The target is the putative pterin-4-alpha-carbinolamine dehydratase of Mycobacterium basiliense.

Target sequence: MGLPRYHEGYGAGLAQVAESNKSVVEVRRARRMGLRRNVANMAVLPDEQVDAALPSLNGWERADGVLRRKIKFPAFLDGIDAVRRVAEHAEAKDHHPDIDIRWRTVTFVLVTHSAGGITQNDIDMARDIDGIIGV

Starting nanobody binder, numbered sequentially along the chain: EVQLVESGGGLVQPGGSLRLSCAASGRTVSDFFMGWFRQAPGKGRELVASISGSGRATYYPDSVEGRFTISRDNAKRMVYLQMNSLRAEDTAVYYCAAWDVSDGRSYRIYWGQGTQVTVSS

Computed backbone of the complex, before any changes:
Amino acid sequence: MGLPRYHEGYGAGLAQVAESNKSVVEVRRARRMGLRRNVANMAVLPDEQVDAALPSLNGWERADGVLRRKIKFPAFLDGIDAVRRVAEHAEAKDHHPDIDIRWRTVTFVLVTHSAGGITQNDIDMARDIDGIIGV
Amino acid sequence: EVQLVESGGGLVQPGGSLRLSCAASGRTVSDFFMGWFRQAPGKGRELVASISGSGRATYYPDSVEGRFTISRDNAKRMVYLQMNSLRAEDTAVYYCAAWDVSDGRSYRIYWGQGTQVTVSS
Repeated sequence: MGLPRYHEGYGAGLAQVAESNKSVVEVRRARRMGLRRNVANMAVLPDEQVDAALPSLNGWERADGVLRRKIKFPAFLDGIDAVRRVAEHAEAKDHHPDIDIRWRTVTFVLVTHSAGGITQNDIDMARDIDGIIGV
Repeated sequence: EVQLVESGGGLVQPGGSLRLSCAASGRTVSDFFMGWFRQAPGKGRELVASISGSGRATYYPDSVEGRFTISRDNAKRMVYLQMNSLRAEDTAVYYCAAWDVSDGRSYRIYWGQGTQVTVSS
């Protein structure tokens, strides 16, 4: 498999972990930083704190213990593309919205089930989704 | 109906300070969230500070956290924004705003007329 289009240092990152003992330390350090950031953002926010931040988001509401945004796209495939881009970001952050697709209308729902409520991770992901989709 | 009137804007040098004030009148606004938005030319309005009716919950975006402080005095129906360490990028029209999210659905924002803040040498 030739990958001459990659610049230096392959894009894969983790493909060569088994062949380098120095990579074990770097992987453990990266996991620890990621876990620490997620833990710091896992506290359930009081409703008042969520509501103070709502106008910094684009069309999100707090309802039934979750953050929710419904978007009607110009075409069905625009919504599918938005979902794909959001999904890639959610996977990278290890924090995933529920996604409901009804033709041209996509609904994103955010809550931290393991914490039992809305956390800063949910607010941050909502803001990230706003940036990915645009206003 | 809720009416909001801002004051305290002006010209200030980089690194300086300003305090904006917002007088609220109309319905009982002491239960409303209050906040400040800003709008630079050619850009949308962005929330830069908010405070709950009780005063216990506040929000600041990263761009102003540590430099701006919102407070309110419900007895006087006043909301304040203390802006310190001002930078050129803080130049904007600043709007006082009020909103109520008690029904858990979409909310309406009431807006003031705005006050200009210019940070320039």

All structures and effects on binding here are computed predictions, and none has been tested experimentally.

## Trial 1: Positions 50, 104, 105 and 107

The binder mutations are S to V at position 50, G to I at 104, R to L at 105 and Y to H at 107. Predicted affinity falls sharply, so the starting design remains the incumbent, the best design so far.

The binder's S50 and Y107 originally hydrogen-bond to the target backbone at A52 and L54, respectively. V50 rests against target A52 and P55 but has no hydroxyl to offer, and H107 makes no lasting contact. The binder shifts, with I104 meeting target P55 and L105 meeting target G59. These nonpolar contacts may be poor compensation for the lost hydrogen bonds.

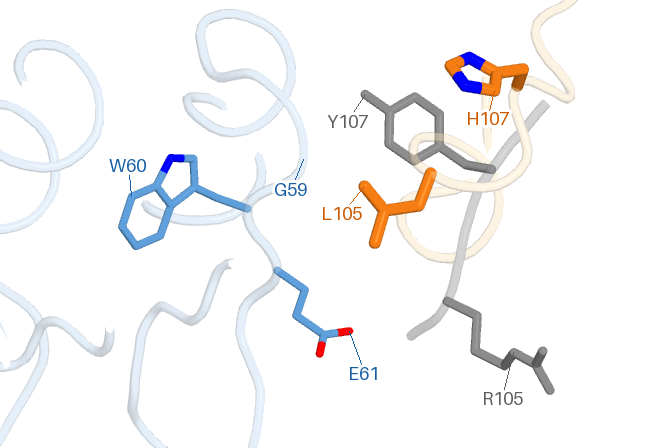
R to L at position 105 and Y to H at 107 near target G59, W60 and E61, with old side chains gray, new ones orange and target residues blue. The close-ups each come from a single predicted structure, whose polar contacts are dashed; the text counts only contacts that most of the models share.

## Trial 2: Positions 33, 58, 104 and 106

Grafting F to W at position 33, T to F at 58, G to D at 104 and S to R at 106 onto the incumbent greatly loosens its predicted grip.

In the incumbent, F33 lies against target E48, D51 and A52, and the backbone of T58 hydrogen-bonds to target Q49. Larger rings could crowd this helical surface, but the variant cannot be placed reliably, so the cause is uncertain.

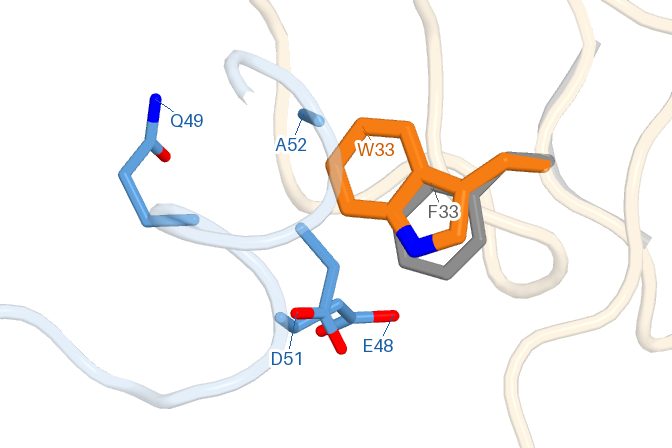
F to W at position 33, overlaid on the earlier pose beside target E48, Q49, D51 and A52.

## Trial 3: Positions 53, 99, 100 and 102

The variant with G to S at position 53, W to F at 99, D to R at 100 and S to R at 102 is predicted to engage the target more strongly than the incumbent. All four mutations carry forward.

F99 keeps an aromatic ring against target P55, while the other new residues make no steady contact. The binder shifts and its R105 gains a salt bridge to target E61, although F33 leaves target E48, F37 leaves target P55 and Y107 loses its hydrogen bond. The new bridge and the added positive charge may suit this acidic site, but no single mutation can take the credit.

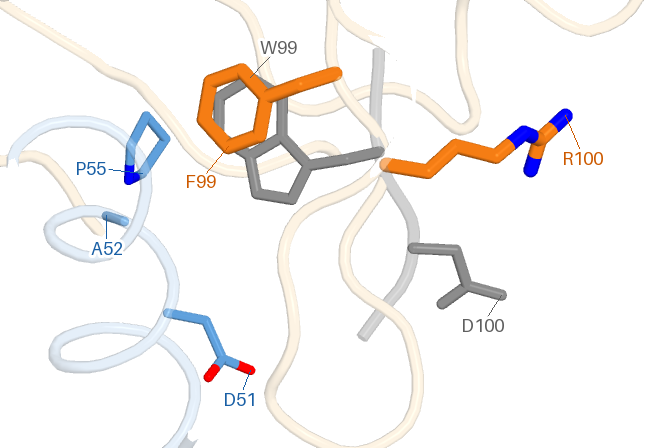
W to F at position 99 and D to R at 100, with target D51, A52 and P55.

## Trial 4: Positions 50, 52, 105 and 106

Following S to K at position 50, S to L at 52, R to N at 105 and S to K at 106, predicted binding is greatly reduced.

No dependable pose emerges, but the incumbent shows what is at stake. Its S50 hydrogen-bonds to the backbone of target A52, S52 hydrogen-bonds to target E48, and R105 pairs with target E61. Removing both hydroxyls and that charge probably undoes these polar links.

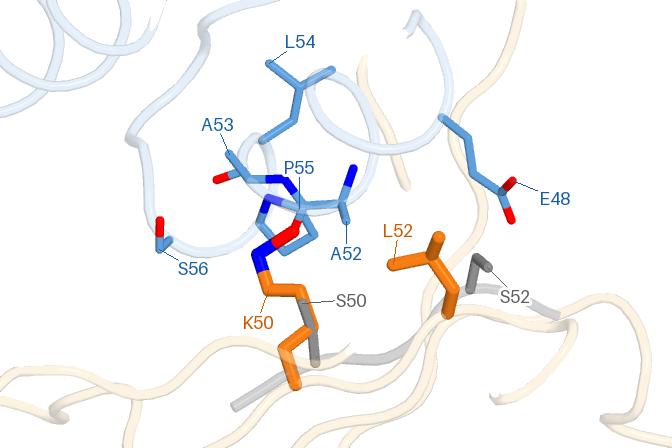
S to K at position 50 and S to L at 52, near target E48, A52 and P55.

## Trial 5: Positions 50 and 59

With S to Y at position 50 and Y to D at 59, modeled binding worsens markedly.

The incumbent's Y59 spans target A52, A53 and S56 and hydrogen-bonds to target R127. Aspartate might seem a natural partner for that arginine, yet D59 only touches target Q49. In the shifted pose, Y50 leans on target E48, Q49 and A52 without serine's hydrogen bond. A ring at 50 apparently cannot make up for what both positions lose.

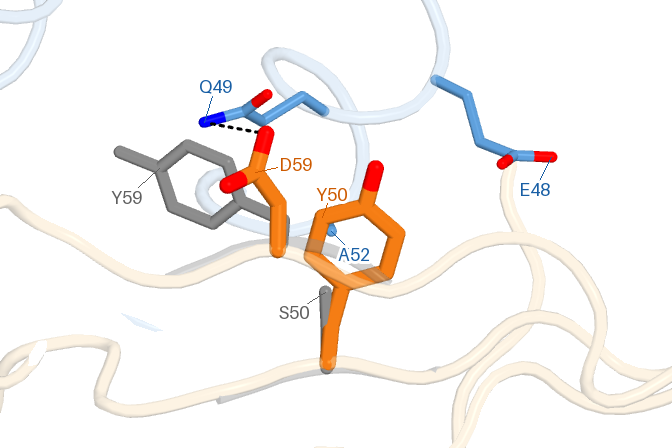
Y to D at position 59 and S to Y at 50, with target E48, Q49 and A52.

## Trial 6: Positions 50 and 104

Under S to I at position 50 and G to K at 104, the interface is expected to become much weaker.

The variant has no trustworthy placement. Isoleucine cannot supply serine's side-chain hydrogen bond, and the incumbent's G104 forms a backbone-to-backbone hydrogen bond with target R62. Glycine permits close approaches and unusual backbone angles, which lysine may prevent.

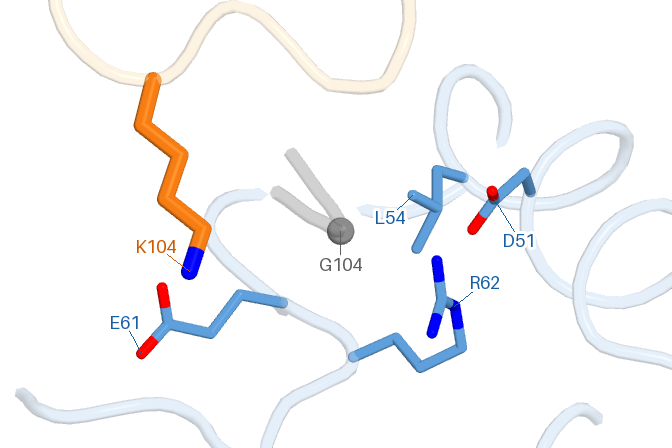
G to K at position 104, overlaid on the earlier pose near target D51, L54, E61 and R62.

## Trial 7: Positions 31 and 52

The mutations are D to K at position 31 and S to T at 52. Predicted affinity improves, and this variant becomes the incumbent.

T52 keeps serine's hydrogen bond and packing with target E48 and also reaches target A52, as suits a side chain that retains the hydroxyl and adds a methyl group. Elsewhere, binder R56 settles against target E48 and S106 against target L54. K31 has no steady contact, so threonine is the more visible explanation, though a longer-range charge effect remains possible.

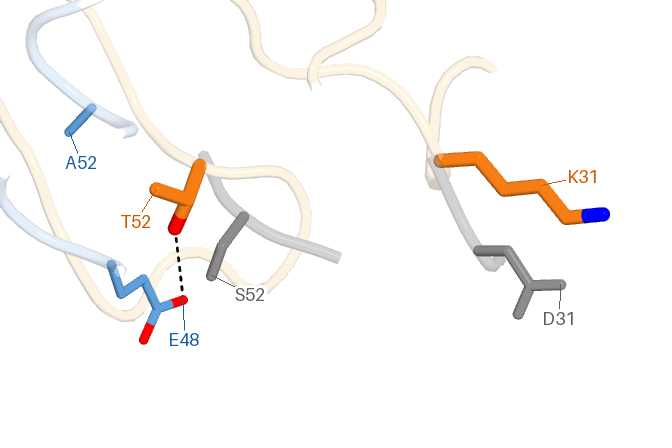
S to T at position 52 and D to K at 31, with target E48 and A52.

## Trial 8: Positions 54 and 99

Grafting S to E at position 54 and F to Y at 99 onto the incumbent loosens its modeled grip.

Binder S54 donates a hydrogen bond to target E48, whereas E54 shares that residue's negative charge and finds no stable partner. Y99 still lies on target P55, but the pose shifts and binder L47 comes off that proline. The lost hydrogen bond is a plausible cause, although tyrosine may contribute.

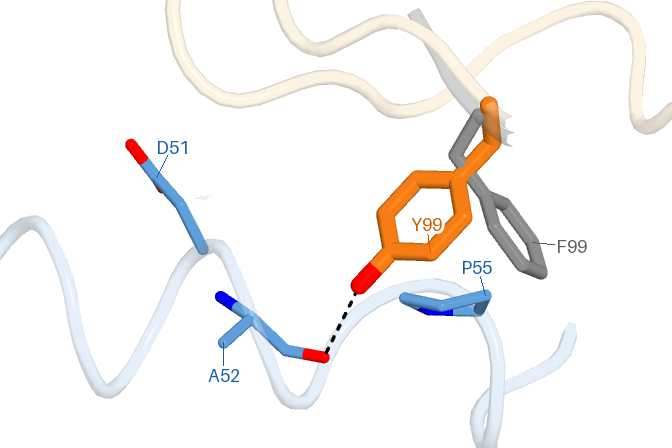
F to Y at position 99, with target D51, A52 and P55.

## Trial 9: Positions 28 and 107

The variant with T to N at position 28 and Y to I at 107 is predicted to engage the target less strongly than the incumbent.

Neither position contacts the target steadily in either design. Elsewhere, binder L47, T52 and R56 lose their packing on target P55, A52 and E48, respectively. The effect may be indirect, since contacts at the mutated sites do not explain it.

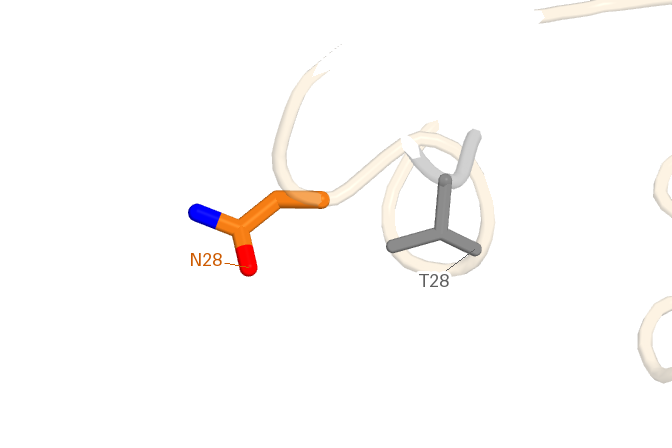
T to N at position 28, with no target residue near enough to draw.

## Trial 10: Positions 52, 54, 104 and 106

Following T to V at position 52, S to K at 54, G to F at 104 and S to G at 106, computed binding drops steeply.

Valine resembles threonine in shape and still touches target E48, but cannot hydrogen-bond to it. K54 loses its bond to E48 too. F104 meets target P55 in place of the backbone link to target R62, and G106 lets go of target L54. The combined result suggests that nonpolar contact does not replace these hydrogen bonds.

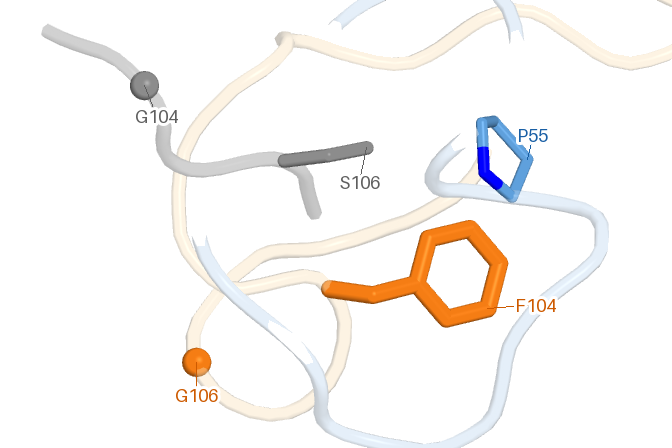
G to F at position 104 and S to G at 106, with target P55.

## Trial 11: Positions 32, 53, 54 and 56

With F to L at position 32, S to G at 53, S to D at 54 and R to K at 56, predicted binding worsens greatly.

Binder positions 32 and 53 have no lasting contact before or after. D54 puts a negative charge beside target E48, where serine offered a hydrogen bond. K56, though still positive, loses arginine's salt bridge and packing with the same glutamate. Repulsion and lost pairing probably compound each other.

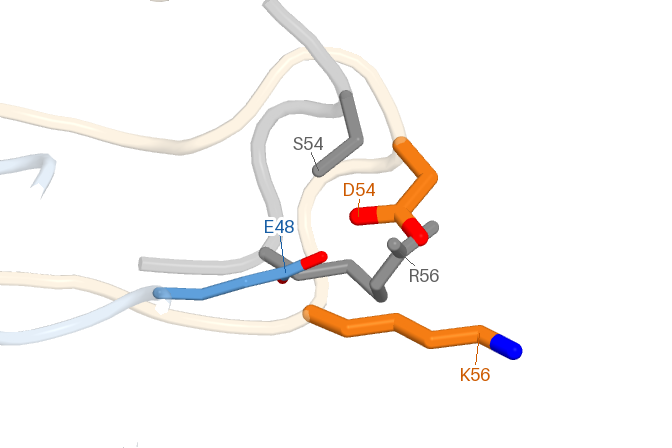
R to K at position 56 and S to D at 54, with target E48.

## Trial 12: Positions 56 and 59

Under R to Y at position 56 and Y to N at 59, the modeled interface becomes weaker.

Uncharged Y56 only grazes target E48, and the salt bridge is gone. N59 stays against target A52 and A53 but gives up tyrosine's reach to target S56, I123 and R127, including the hydrogen bond. Either loss could account for the decline.

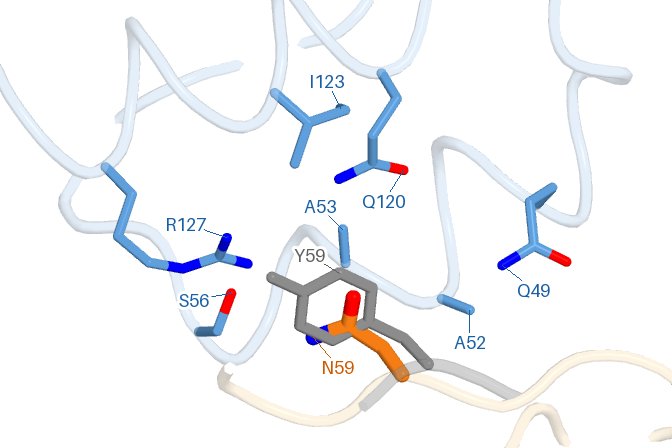
Y to N at position 59, with target residues including A52, A53, S56, I123 and R127.

## Trial 13: Positions 99, 103, 105 and 106

The mutations are F to Y at position 99, D to A at 103, R to D at 105 and S to L at 106. Predicted affinity is far lower.

Y99 remains on target P55, position 103 still only brushes target R62, and L106 meets target P55 instead of L54. The clearest change is D105, which turns a salt bridge with target E61 into a meeting of like charges. That reversal probably matters, though it is not tested alone.

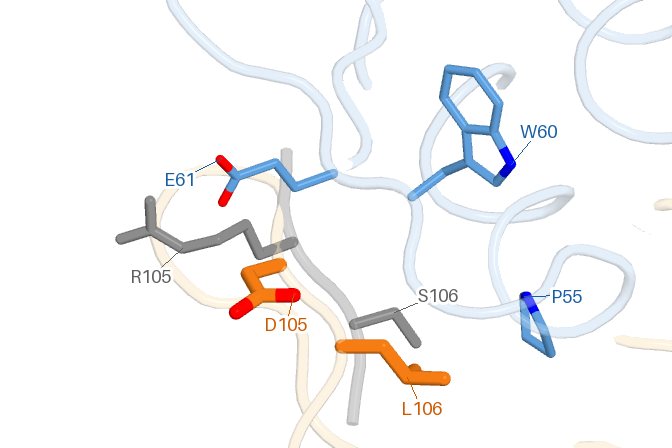
R to D at position 105 and S to L at 106, with target P55, W60 and E61.

## Trial 14: Positions 33, 56, 59 and 99

Grafting F to Y at position 33, R to K at 56, Y to I at 59 and F to V at 99 onto the incumbent severely loosens its predicted grip.

No reliable pose is found. All four original residues touch the target, and the smaller, branched I59 and V99 may cover its helical surface less well than rings do. Lysine may also miss target E48, as in trial 11.

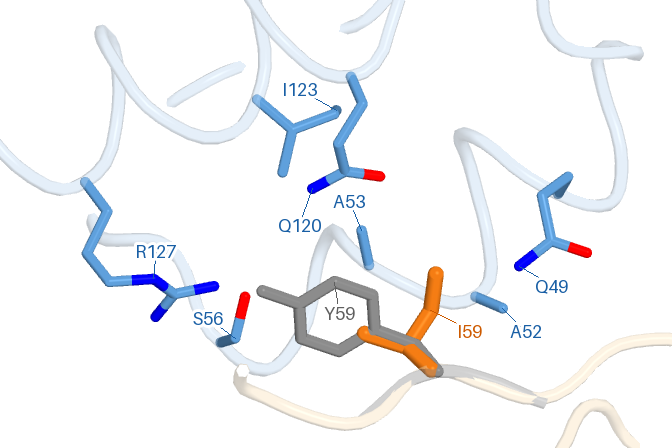
Y to I at position 59, overlaid on the earlier pose near target A52, A53, S56, I123 and R127.

## Trial 15: Positions 52 and 57

The variant with T to Y at position 52 and A to L at 57 is expected to engage the target far less strongly than the incumbent.

Binder T52 and A57 are small residues lying directly against target E48. Enlarging both may leave too little room for that glutamate and disrupt its hydrogen bonds, but the variant's placement is too uncertain to confirm this.

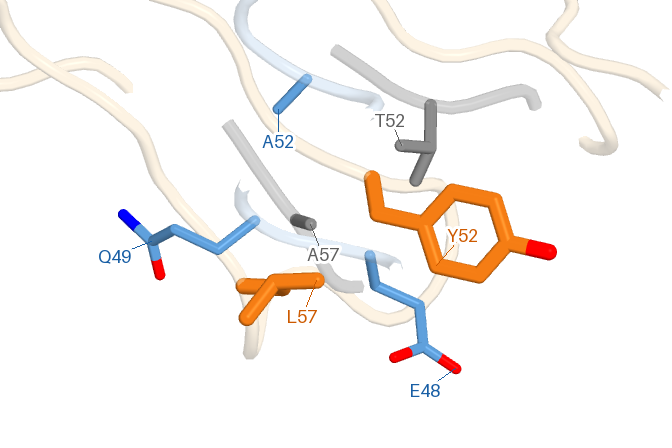
A to L at position 57 and T to Y at 52, with target E48, Q49 and A52.

## Trial 16: Positions 54, 59, 99 and 104

Following S to N at position 54, Y to M at 59, F to I at 99 and G to L at 104, predicted binding is much reduced.

With no credible pose, only the old contacts offer clues. The mutations remove the hydroxyls that bond to target E48 and R127, the ring on target P55 and the glycine beside target R62. Several parts of the interface may therefore suffer at once.

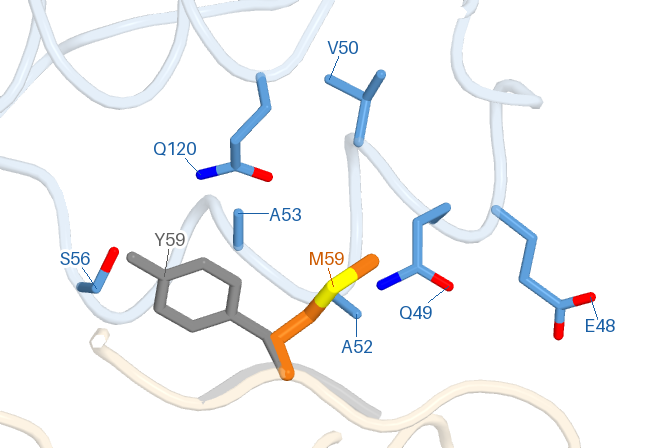
Y to M at position 59, overlaid on the earlier pose near target Q49, A52, A53 and S56.

## Trial 17: Positions 33, 54, 57 and 105

With F to L at position 33, S to G at 54, A to G at 57 and R to K at 105, computed binding worsens.

L33 still covers target D51 and A52 and adds E48, while K105 preserves the salt bridge to target E61. The two glycines hardly reach the target. As the pose shifts, binder S53 picks up hydrogen bonds to target E48, but the bond from position 54 and the salt bridge from R56 disappear. The exchange around E48 seems to be a net loss.

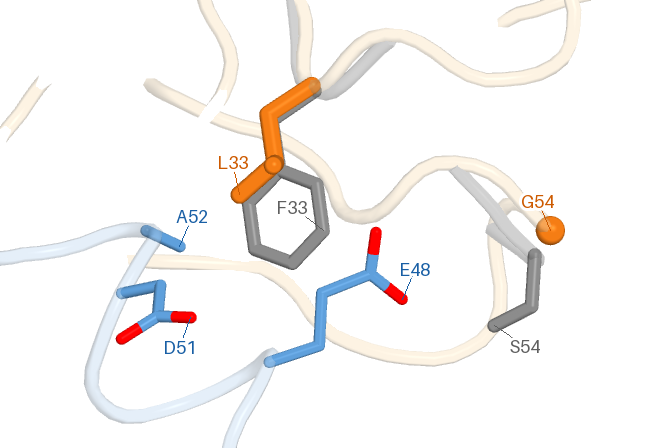
F to L at position 33 and S to G at 54, with target E48, D51 and A52.

## The resulting design

The best design overall is the incumbent from trial 7. It carries D to K at position 31, S to T at 52, G to S at 53, W to F at 99, D to R at 100 and S to R at 102, and its interface is modeled with confidence.

Final sequence: EVQLVESGGGLVQPGGSLRLSCAASGRTVSKFFMGWFRQAPGKGRELVASITSSGRATYYPDSVEGRFTISRDNAKRMVYLQMNSLRAEDTAVYYCAAFRVRDGRSYRIYWGQGTQVTVSS

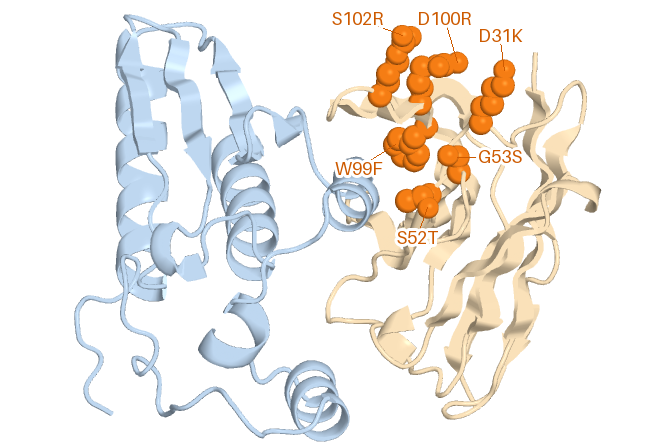
The whole final complex, with the target pale blue, the binder pale orange and side chains that differ from the start as orange spheres.

## What this target wants

The predictions favor surrounding target E48 with small hydrogen-bond donors and a positive charge, supplied by binder T52, S54 and R56, with a compact A57 alongside. They also favor serine at binder position 50, bonded to the backbone of target A52.

Along the target's helical surface, the favored binder side chains are mostly aromatic: F33 on target D51 and A52, F99 on target P55, and Y59 stretching from target A52 to I123 and R127. Binder L47 and V101 add nonpolar contact. At the target's strand, the models favor binder G104 for its backbone bond to R62 and a positive residue at 105 opposite E61.

The predictions argue against acidic residues at binder positions 54 and 105, bulky ones at 50, 52, 57 and 104, and trading hydrogen bonds for nonpolar bulk. Because every trial combines mutations, each of these preferences is an inference from the overall pattern.